Interviewer: The target is the predicted O-methyltransferase YrrM from Actinomycetes: MDLVRAATLLAAEQRFAHSSVTAHGHLLRLLAGGVPAGGVIGETGTGCGVGLAWLTEGAPDGVRLVSIERDPERSAAAKALFEGRRNVTVHTGDWRDLREHGPFDLLSLDGGGHGKTPNAGFAEPGDWLKPGGTVVIDDFTPTTDWPPRHAGEVDHARLRWLDHPHLHATQIRLAPDLAVVIGTRRS

The starting minibinder is: GERSMTVRIRAVEDDGRRYIIARVDYDDDEEKERLLAKAPEPVGNWRRRPPGRPYNVLIFDIDEADISEEELAREFAEAVPSAVVELSDDDD

Structure prediction before any mutation:
Amino acid sequence: MDLVRAATLLAAEQRFAHSSVTAHGHLLRLLAGGVPAGGVIGETGTGCGVGLAWLTEGAPDGVRLVSIERDPERSAAAKALFEGRRNVTVHTGDWRDLREHGPFDLLSLDGGGHGKTPNAGFAEPGDWLKPGGTVVIDDFTPTTDWPPRHAGEVDHARLRWLDHPHLHATQIRLAPDLAVVIGTRRS
Amino acid sequence: GERSMTVRIRAVEDDGRRYIIARVDYDDDEEKERLLAKAPEPVGNWRRRPPGRPYNVLIFDIDEADISEEELAREFAEAVPSAVVELSDDDD
């Protein structure tokens, strides 16, 4: 059974609701494929491991993957799934603890650090990314407005990423109801 | 152990393919091994390790296993007569 399917079925068993769209997974796989040998990929919010499975599928040999999940049941399930993959590590803990394994060539913020709520925090690019490193943030409502809007209000979280002084960032519509933000750390 | 084995069986579809997921919560490894010996070969078998009550998540490909949810439930109940085997239609 391929890893992505295994993770998807495990998430269903755990009743972990995720807005996992195949296009988002394909994006993660594509970006992971650009990470050089000796590089490191980070993920906040392992969940049951669907995003990590896509990243793992895309990552070339010699790339290390580190993911963190605060919920002990979900992290235990993900650890079981990735058991025996020496280049993949799942930690149980607060998303901020992932920083000690960085800075990252690719960082997927699918848990804490995306800035969407006060409690989520914000993974400052200068602290979390290598120069030239890439951050990807999922789960934005598509919009053609500038500044971007969500539910009739300015989407300040998305704007913070898009206008960040240390990123070259853009938004991409991946599906009718899904947009993502991608940013590359300048210098 | 002190608690009966429980087996929760449900059908899941992923990318147009149909699977049966069986979650097996147990205290006694011998009972779990008897259940596995009766089952067709799963395409996936993941164990939650301690701390906490252990369980296995078993995945069966309906086409490869040539078995229905009802048949699987009967096989499991025969293998471990004390087990509580349940077919689930929802996410309870």

Designer: All structures and binding effects here are computed, not measured, and may be mistaken.

Interviewer: Does Ser88→Glu give the binder better affinity than the starting sequence has?

Designer: Yes, far better predicted affinity. Ser88, on the binder's fifth strand, has no stable partner, whereas glutamate forms a salt bridge with target Arg15. That charge pairing probably helps, though other contacts also shift. This design becomes the parent sequence.

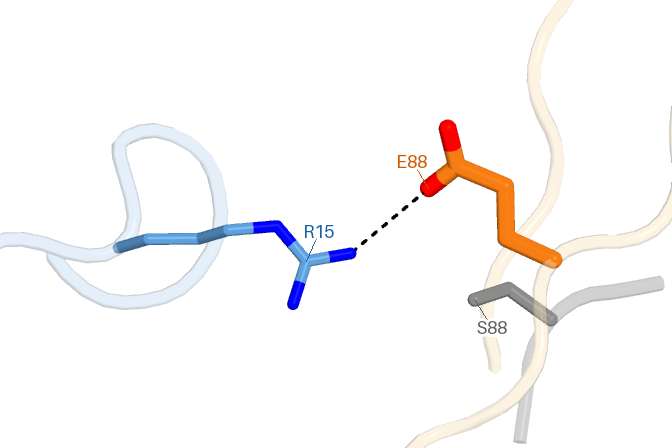
Ser88→Glu beside target Arg15, with the old side chain gray, the new one orange and target residues blue. Here and below, any dashes link polar atoms that lie close in one sampled model; some don't hold up in repeat predictions, and the text doesn't count them.

Interviewer: Where does Arg10→Lys stand relative to the parent sequence?

Designer: Far behind in predicted binding. On the first strand, either residue hydrogen-bonds to the backbone of target Ala12 and sits near the like-charged target Arg15. The contacts do not explain the loss.

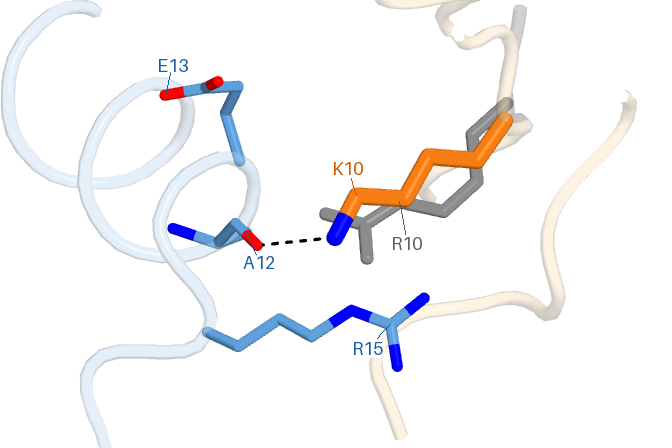
Arg10→Lys with target Ala12, Glu13 and Arg15.

Interviewer: True or false: Tyr19→Arg would cost the binder some binding.

Designer: True, the predicted loss is large. Tyr19, on the second strand, hydrogen-bonds to target Arg5 and lies against both it and Leu9. The variant cannot be placed reliably, so repulsion from target Arg5 and lost ring packing are only plausible explanations.

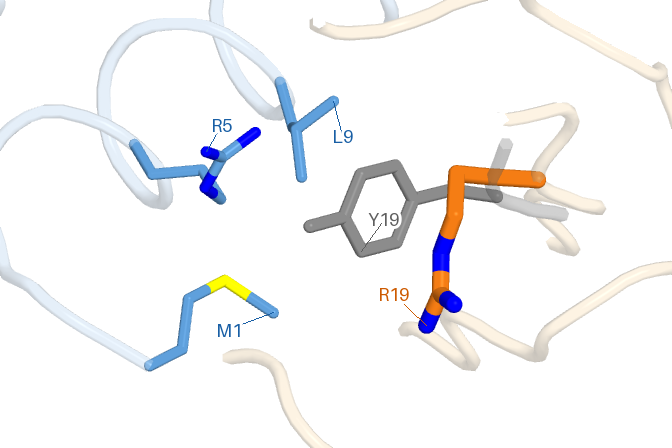
Tyr19→Arg laid onto the parent sequence's pose, with target Met1, Arg5 and Leu9.

Interviewer: Should Arg47→Gly be considered a gain-of-binding substitution?

Designer: No, it is predicted to lose binding. Either residue only grazes target Ala80, though binder Pro50 loses contact with target Ala76. Glycine's flexibility may loosen the third strand, where it sits.

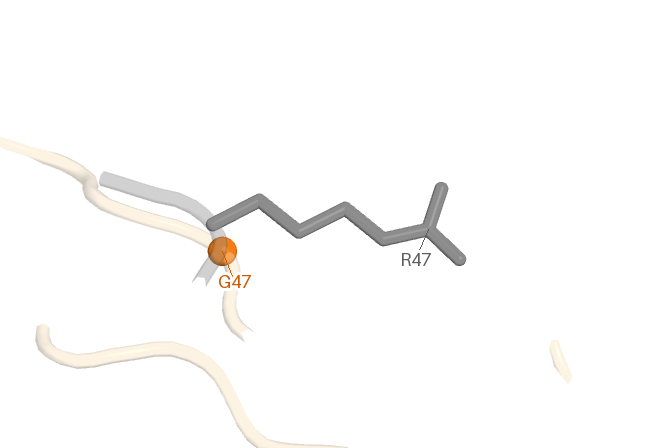
Arg47→Gly, with no target residue near enough to draw.

Interviewer: How should Asp14→Val rank against the parent sequence?

Designer: Above it in modelled binding. This first-strand position gives up a salt bridge and a backbone hydrogen bond to target Arg5 and instead rests against target Leu9. The nonpolar contact, with new contacts from binder Arg10 to target Glu13, seems to outweigh the polar interactions lost here and elsewhere. Val14 is carried forward.

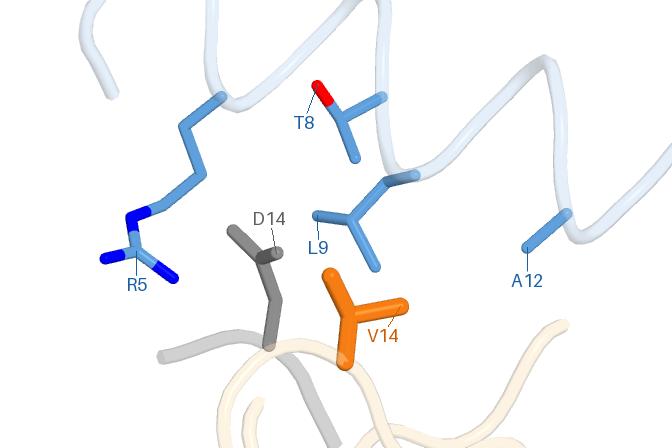
Asp14→Val with target Arg5, Thr8, Leu9 and Ala12.

Interviewer: Does Pro50→Glu undermine what the parent sequence does well?

Designer: Yes, predicted binding falls sharply. The loop proline sits against target Ala76, whereas glutamate brings a negative charge near target Glu73. Repulsion is a likely cause, perhaps along with a less rigid loop.

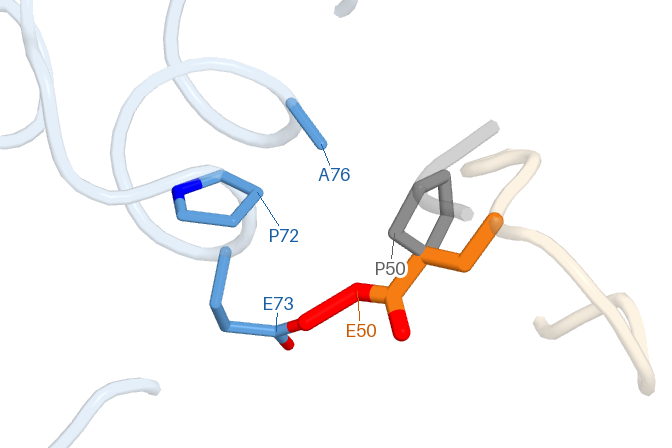
Pro50→Glu with target Pro72, Glu73 and Ala76.

Interviewer: Does Tyr19→Phe improve affinity?

Designer: No, the expected affinity is poorer. Both rings meet target Leu9, while binder Arg49 loses a salt bridge to target Glu83. The hydroxyl appears to matter, but it has no hydrogen bond to the target in this parent sequence's model, so the reason is uncertain.

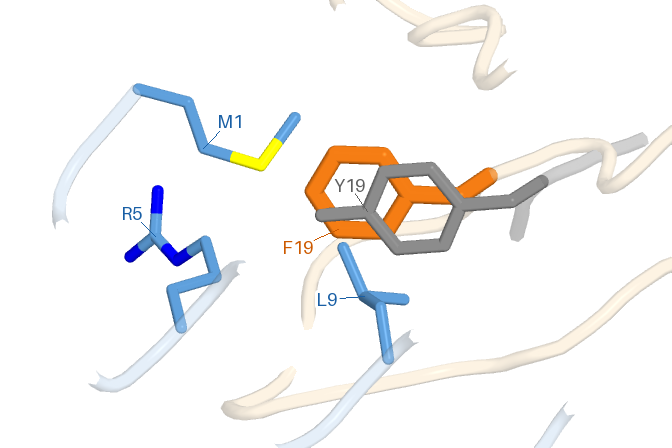
Tyr19→Phe with target Met1, Arg5 and Leu9.

Interviewer: Where does Arg48→Val stand against the parent sequence?

Designer: Ahead in predicted binding. Arginine, on the third strand, forms a salt bridge with target Glu13 and touches Gln14 and Ala77. Valine settles against target Ala76 and Ala77, and binder Arg23 now pairs with target Glu13. A compact nonpolar group probably suits these helix alanines. Val48 joins the parent sequence.

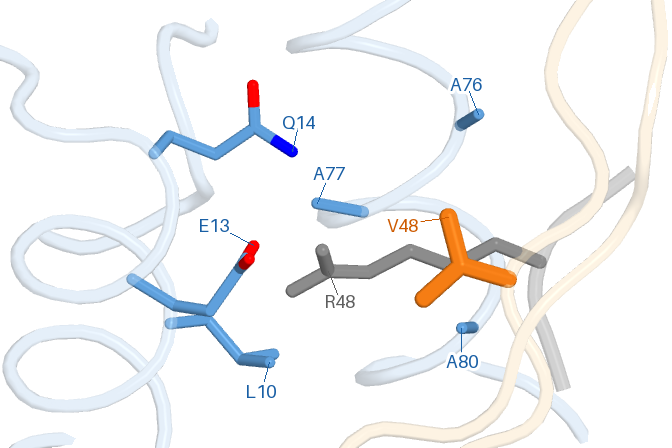
Arg48→Val with target Glu13, Gln14, Ala76 and Ala77.

Interviewer: True or false: Trp46→Val would cost some binding.

Designer: True, binding is predicted to drop. From the third strand, tryptophan spans target Ala6, Leu10, Ala80 and Leu81. Valine reaches only Ala80, and is presumably too small to cover this hydrophobic patch.

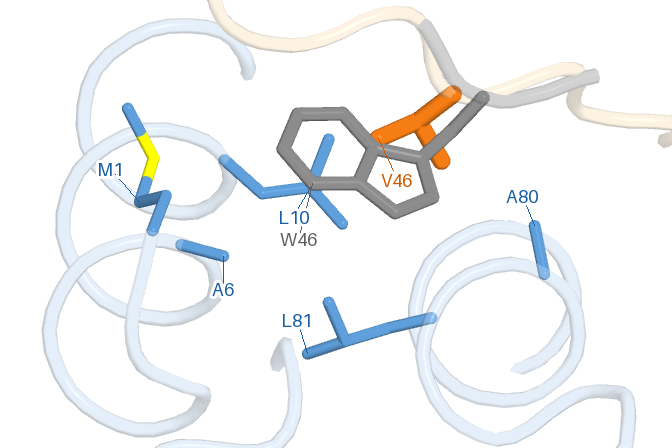
Trp46→Val with target Ala6, Leu10, Ala80 and Leu81.

Interviewer: Does Val48→Glu count as a gain of binding?

Designer: No, as a predicted loss. Glutamate keeps the contacts with target Ala76 and Ala77 and adds a hydrogen bond to Gln14, but it lies near target Glu13. The like charges probably cost more than that bond returns.

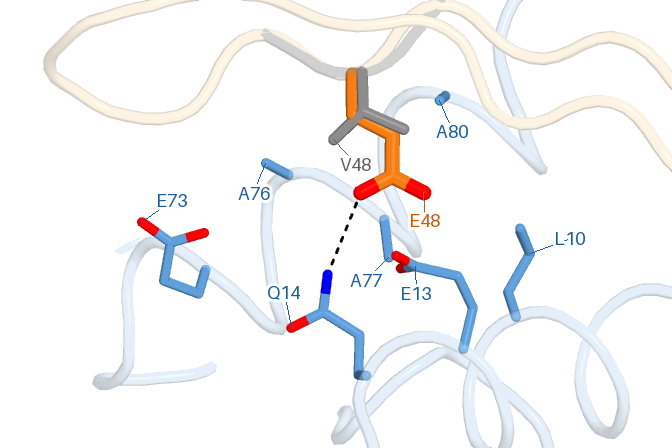
Val48→Glu with target Glu13, Gln14, Ala76 and Ala77.

Interviewer: How does Val48→Leu rank?

Designer: About level with the parent sequence in computed binding. Leucine touches target Ala80 as well as Ala76 and Ala77. The site seems to tolerate a slightly larger aliphatic group without rewarding it, and valine stays.

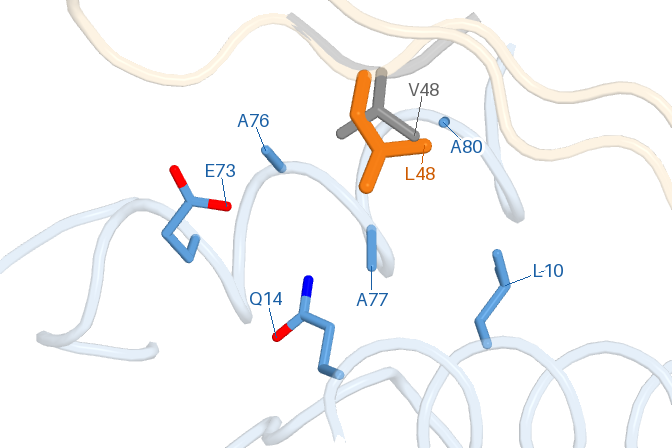
Val48→Leu with target Ala76, Ala77 and Ala80.

Interviewer: Does Val48→Trp undermine the parent sequence's binding?

Designer: Yes, severely, in the prediction. Tryptophan adds contacts with target Leu10 and Ala80 and a hydrogen bond to the Ala76 backbone. However, binder Arg23, Pro51 and Ile59 lose their packing against target Glu13, Pro72 and Met1, respectively. The bulky ring may keep the rest of the interface from seating.

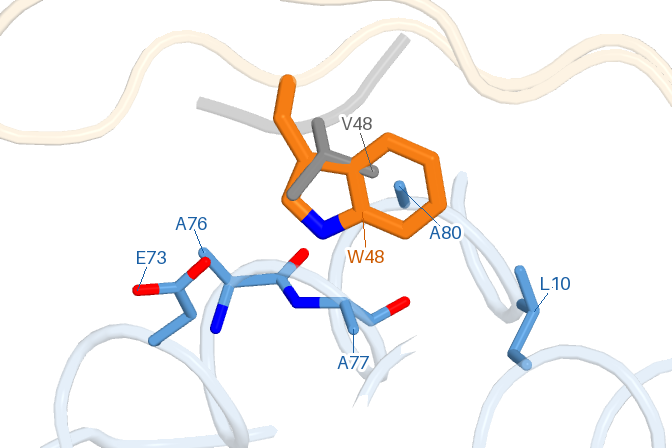
Val48→Trp with target Leu10, Ala76, Ala77 and Ala80.

Interviewer: Does Arg49→Lys give better affinity?

Designer: No, predicted affinity is about equal. The loop arginine only brushes target Ala76 and Glu83, and lysine brushes just Ala76, so there is probably little to disturb. Arginine is kept.

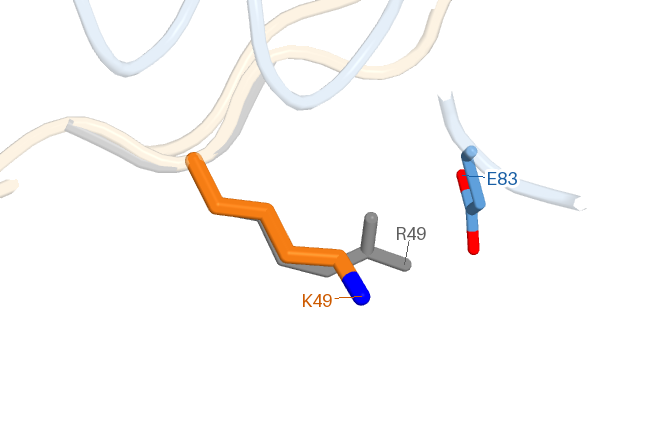
Arg49→Lys with target Glu83.

Interviewer: Where does the Arg23→Tyr design stand?

Designer: Behind the parent sequence in modelled binding. On the second strand, both residues lie against target Glu13, but tyrosine replaces the salt bridge with a hydrogen bond. That carboxylate seems to prefer a positive partner, although binder Arg10 and Val14 also lose hydrogen bonds.

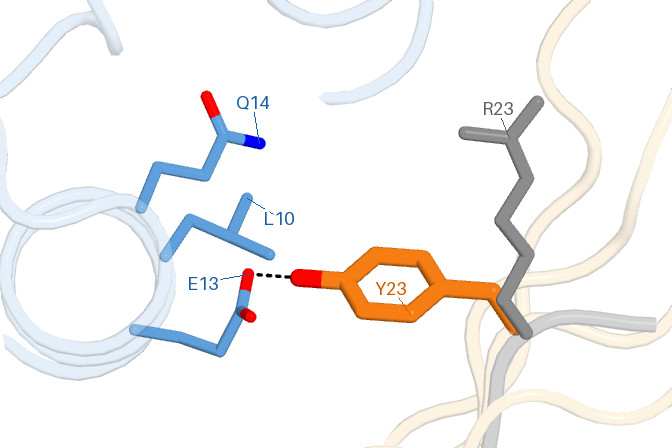
Arg23→Tyr with target Leu10, Glu13 and Gln14.

Interviewer: True or false: Pro50→Asp would give up some binding.

Designer: True, a loss is predicted. Proline's contact with target Ala76 disappears, and aspartate sits near target Glu73, as glutamate does. Binder Pro51 also loses contact with target Pro72. Both acidic substitutions point to repulsion or an altered loop.

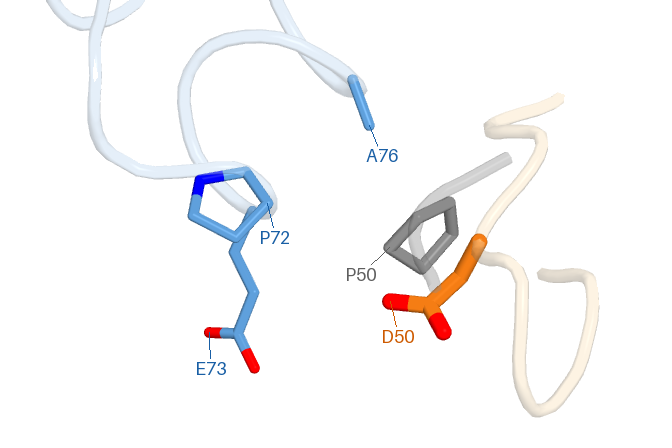
Pro50→Asp with target Pro72, Glu73 and Ala76.

Interviewer: Is Arg17→Tyr a gain-of-binding substitution?

Designer: No, it is predicted to be neutral. The second-strand arginine hardly reaches target Arg5. Tyrosine lies against it, but binder Val14 loses its backbone hydrogen bond to the same residue, so the changes may cancel. Arg17 stays.

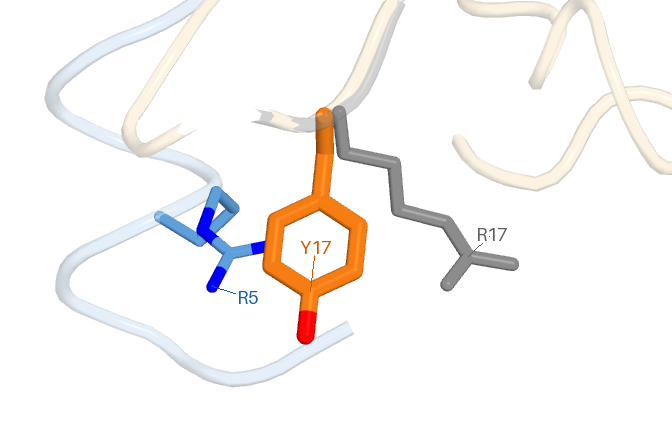
Arg17→Tyr with target Arg5.

Interviewer: How should Arg47→Leu be ranked?

Designer: Roughly level in predicted binding, so the parent sequence is unchanged. Leucine, like arginine, only skims target Ala80. This suggests that the loss with glycine reflects backbone flexibility more than the missing charge.

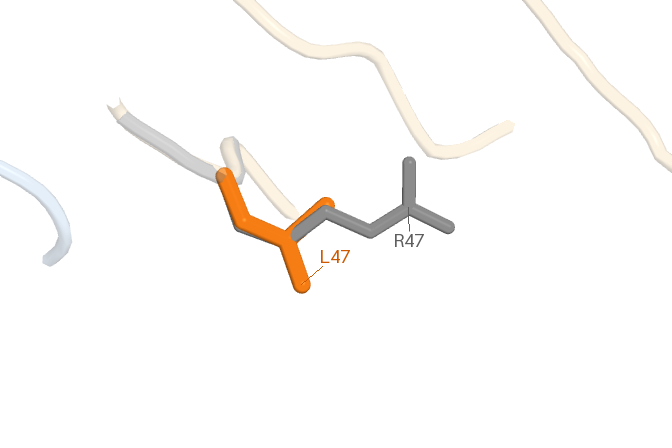
Arg47→Leu, with no target residue close enough to show.

Interviewer: Which design is best overall?

Designer: The one combining Ser88→Glu, Asp14→Val and Arg48→Val. Its interface is confidently modelled, and it is predicted to bind far better than the start. Its sequence is: GERSMTVRIRAVEVDGRRYIIARVDYDDDEEKERLLAKAPEPVGNWRVRPPGRPYNVLIFDIDEADISEEELAREFAEAVPSAVVELEDDDD

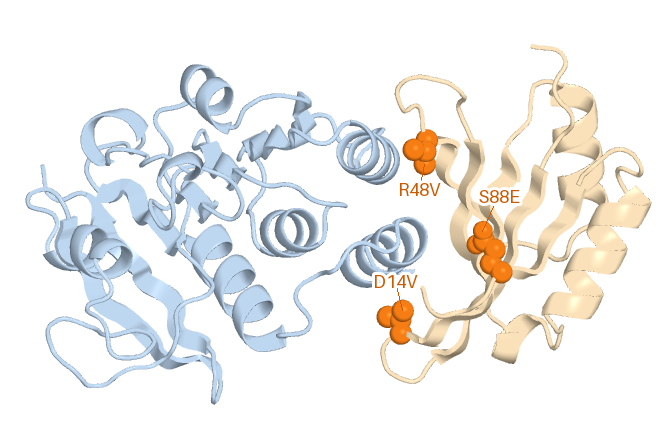
The whole final complex, with the target pale blue, the binder pale orange and side chains that differ from the start as orange spheres.

Interviewer: What does this target want from a binder?

Designer: The predictions favor nonpolar side chains sized to the target's helical surface. On the binder, that means a large Trp46 over target Ala6, Leu10, Ala80 and Leu81, valine or leucine at position 48 against target Ala76 and Ala77, and Pro50 beside target Ala76. Binder Val14 and Tyr19 cover target Leu9, with tyrosine preferred over phenylalanine.

Around that core, they favor opposite charges, with binder Glu88 facing target Arg15 and binder Arg23 facing target Glu13. They also prefer arginine to lysine at binder position 10, while positions 17, 47 and 49 allow some variation.

They disfavor acidic residues at binder positions 48 and 50, near target Glu13 and Glu73, as well as arginine at 19, glycine at 47, a small side chain at 46 and tryptophan at 48, where extra local contacts come with losses elsewhere.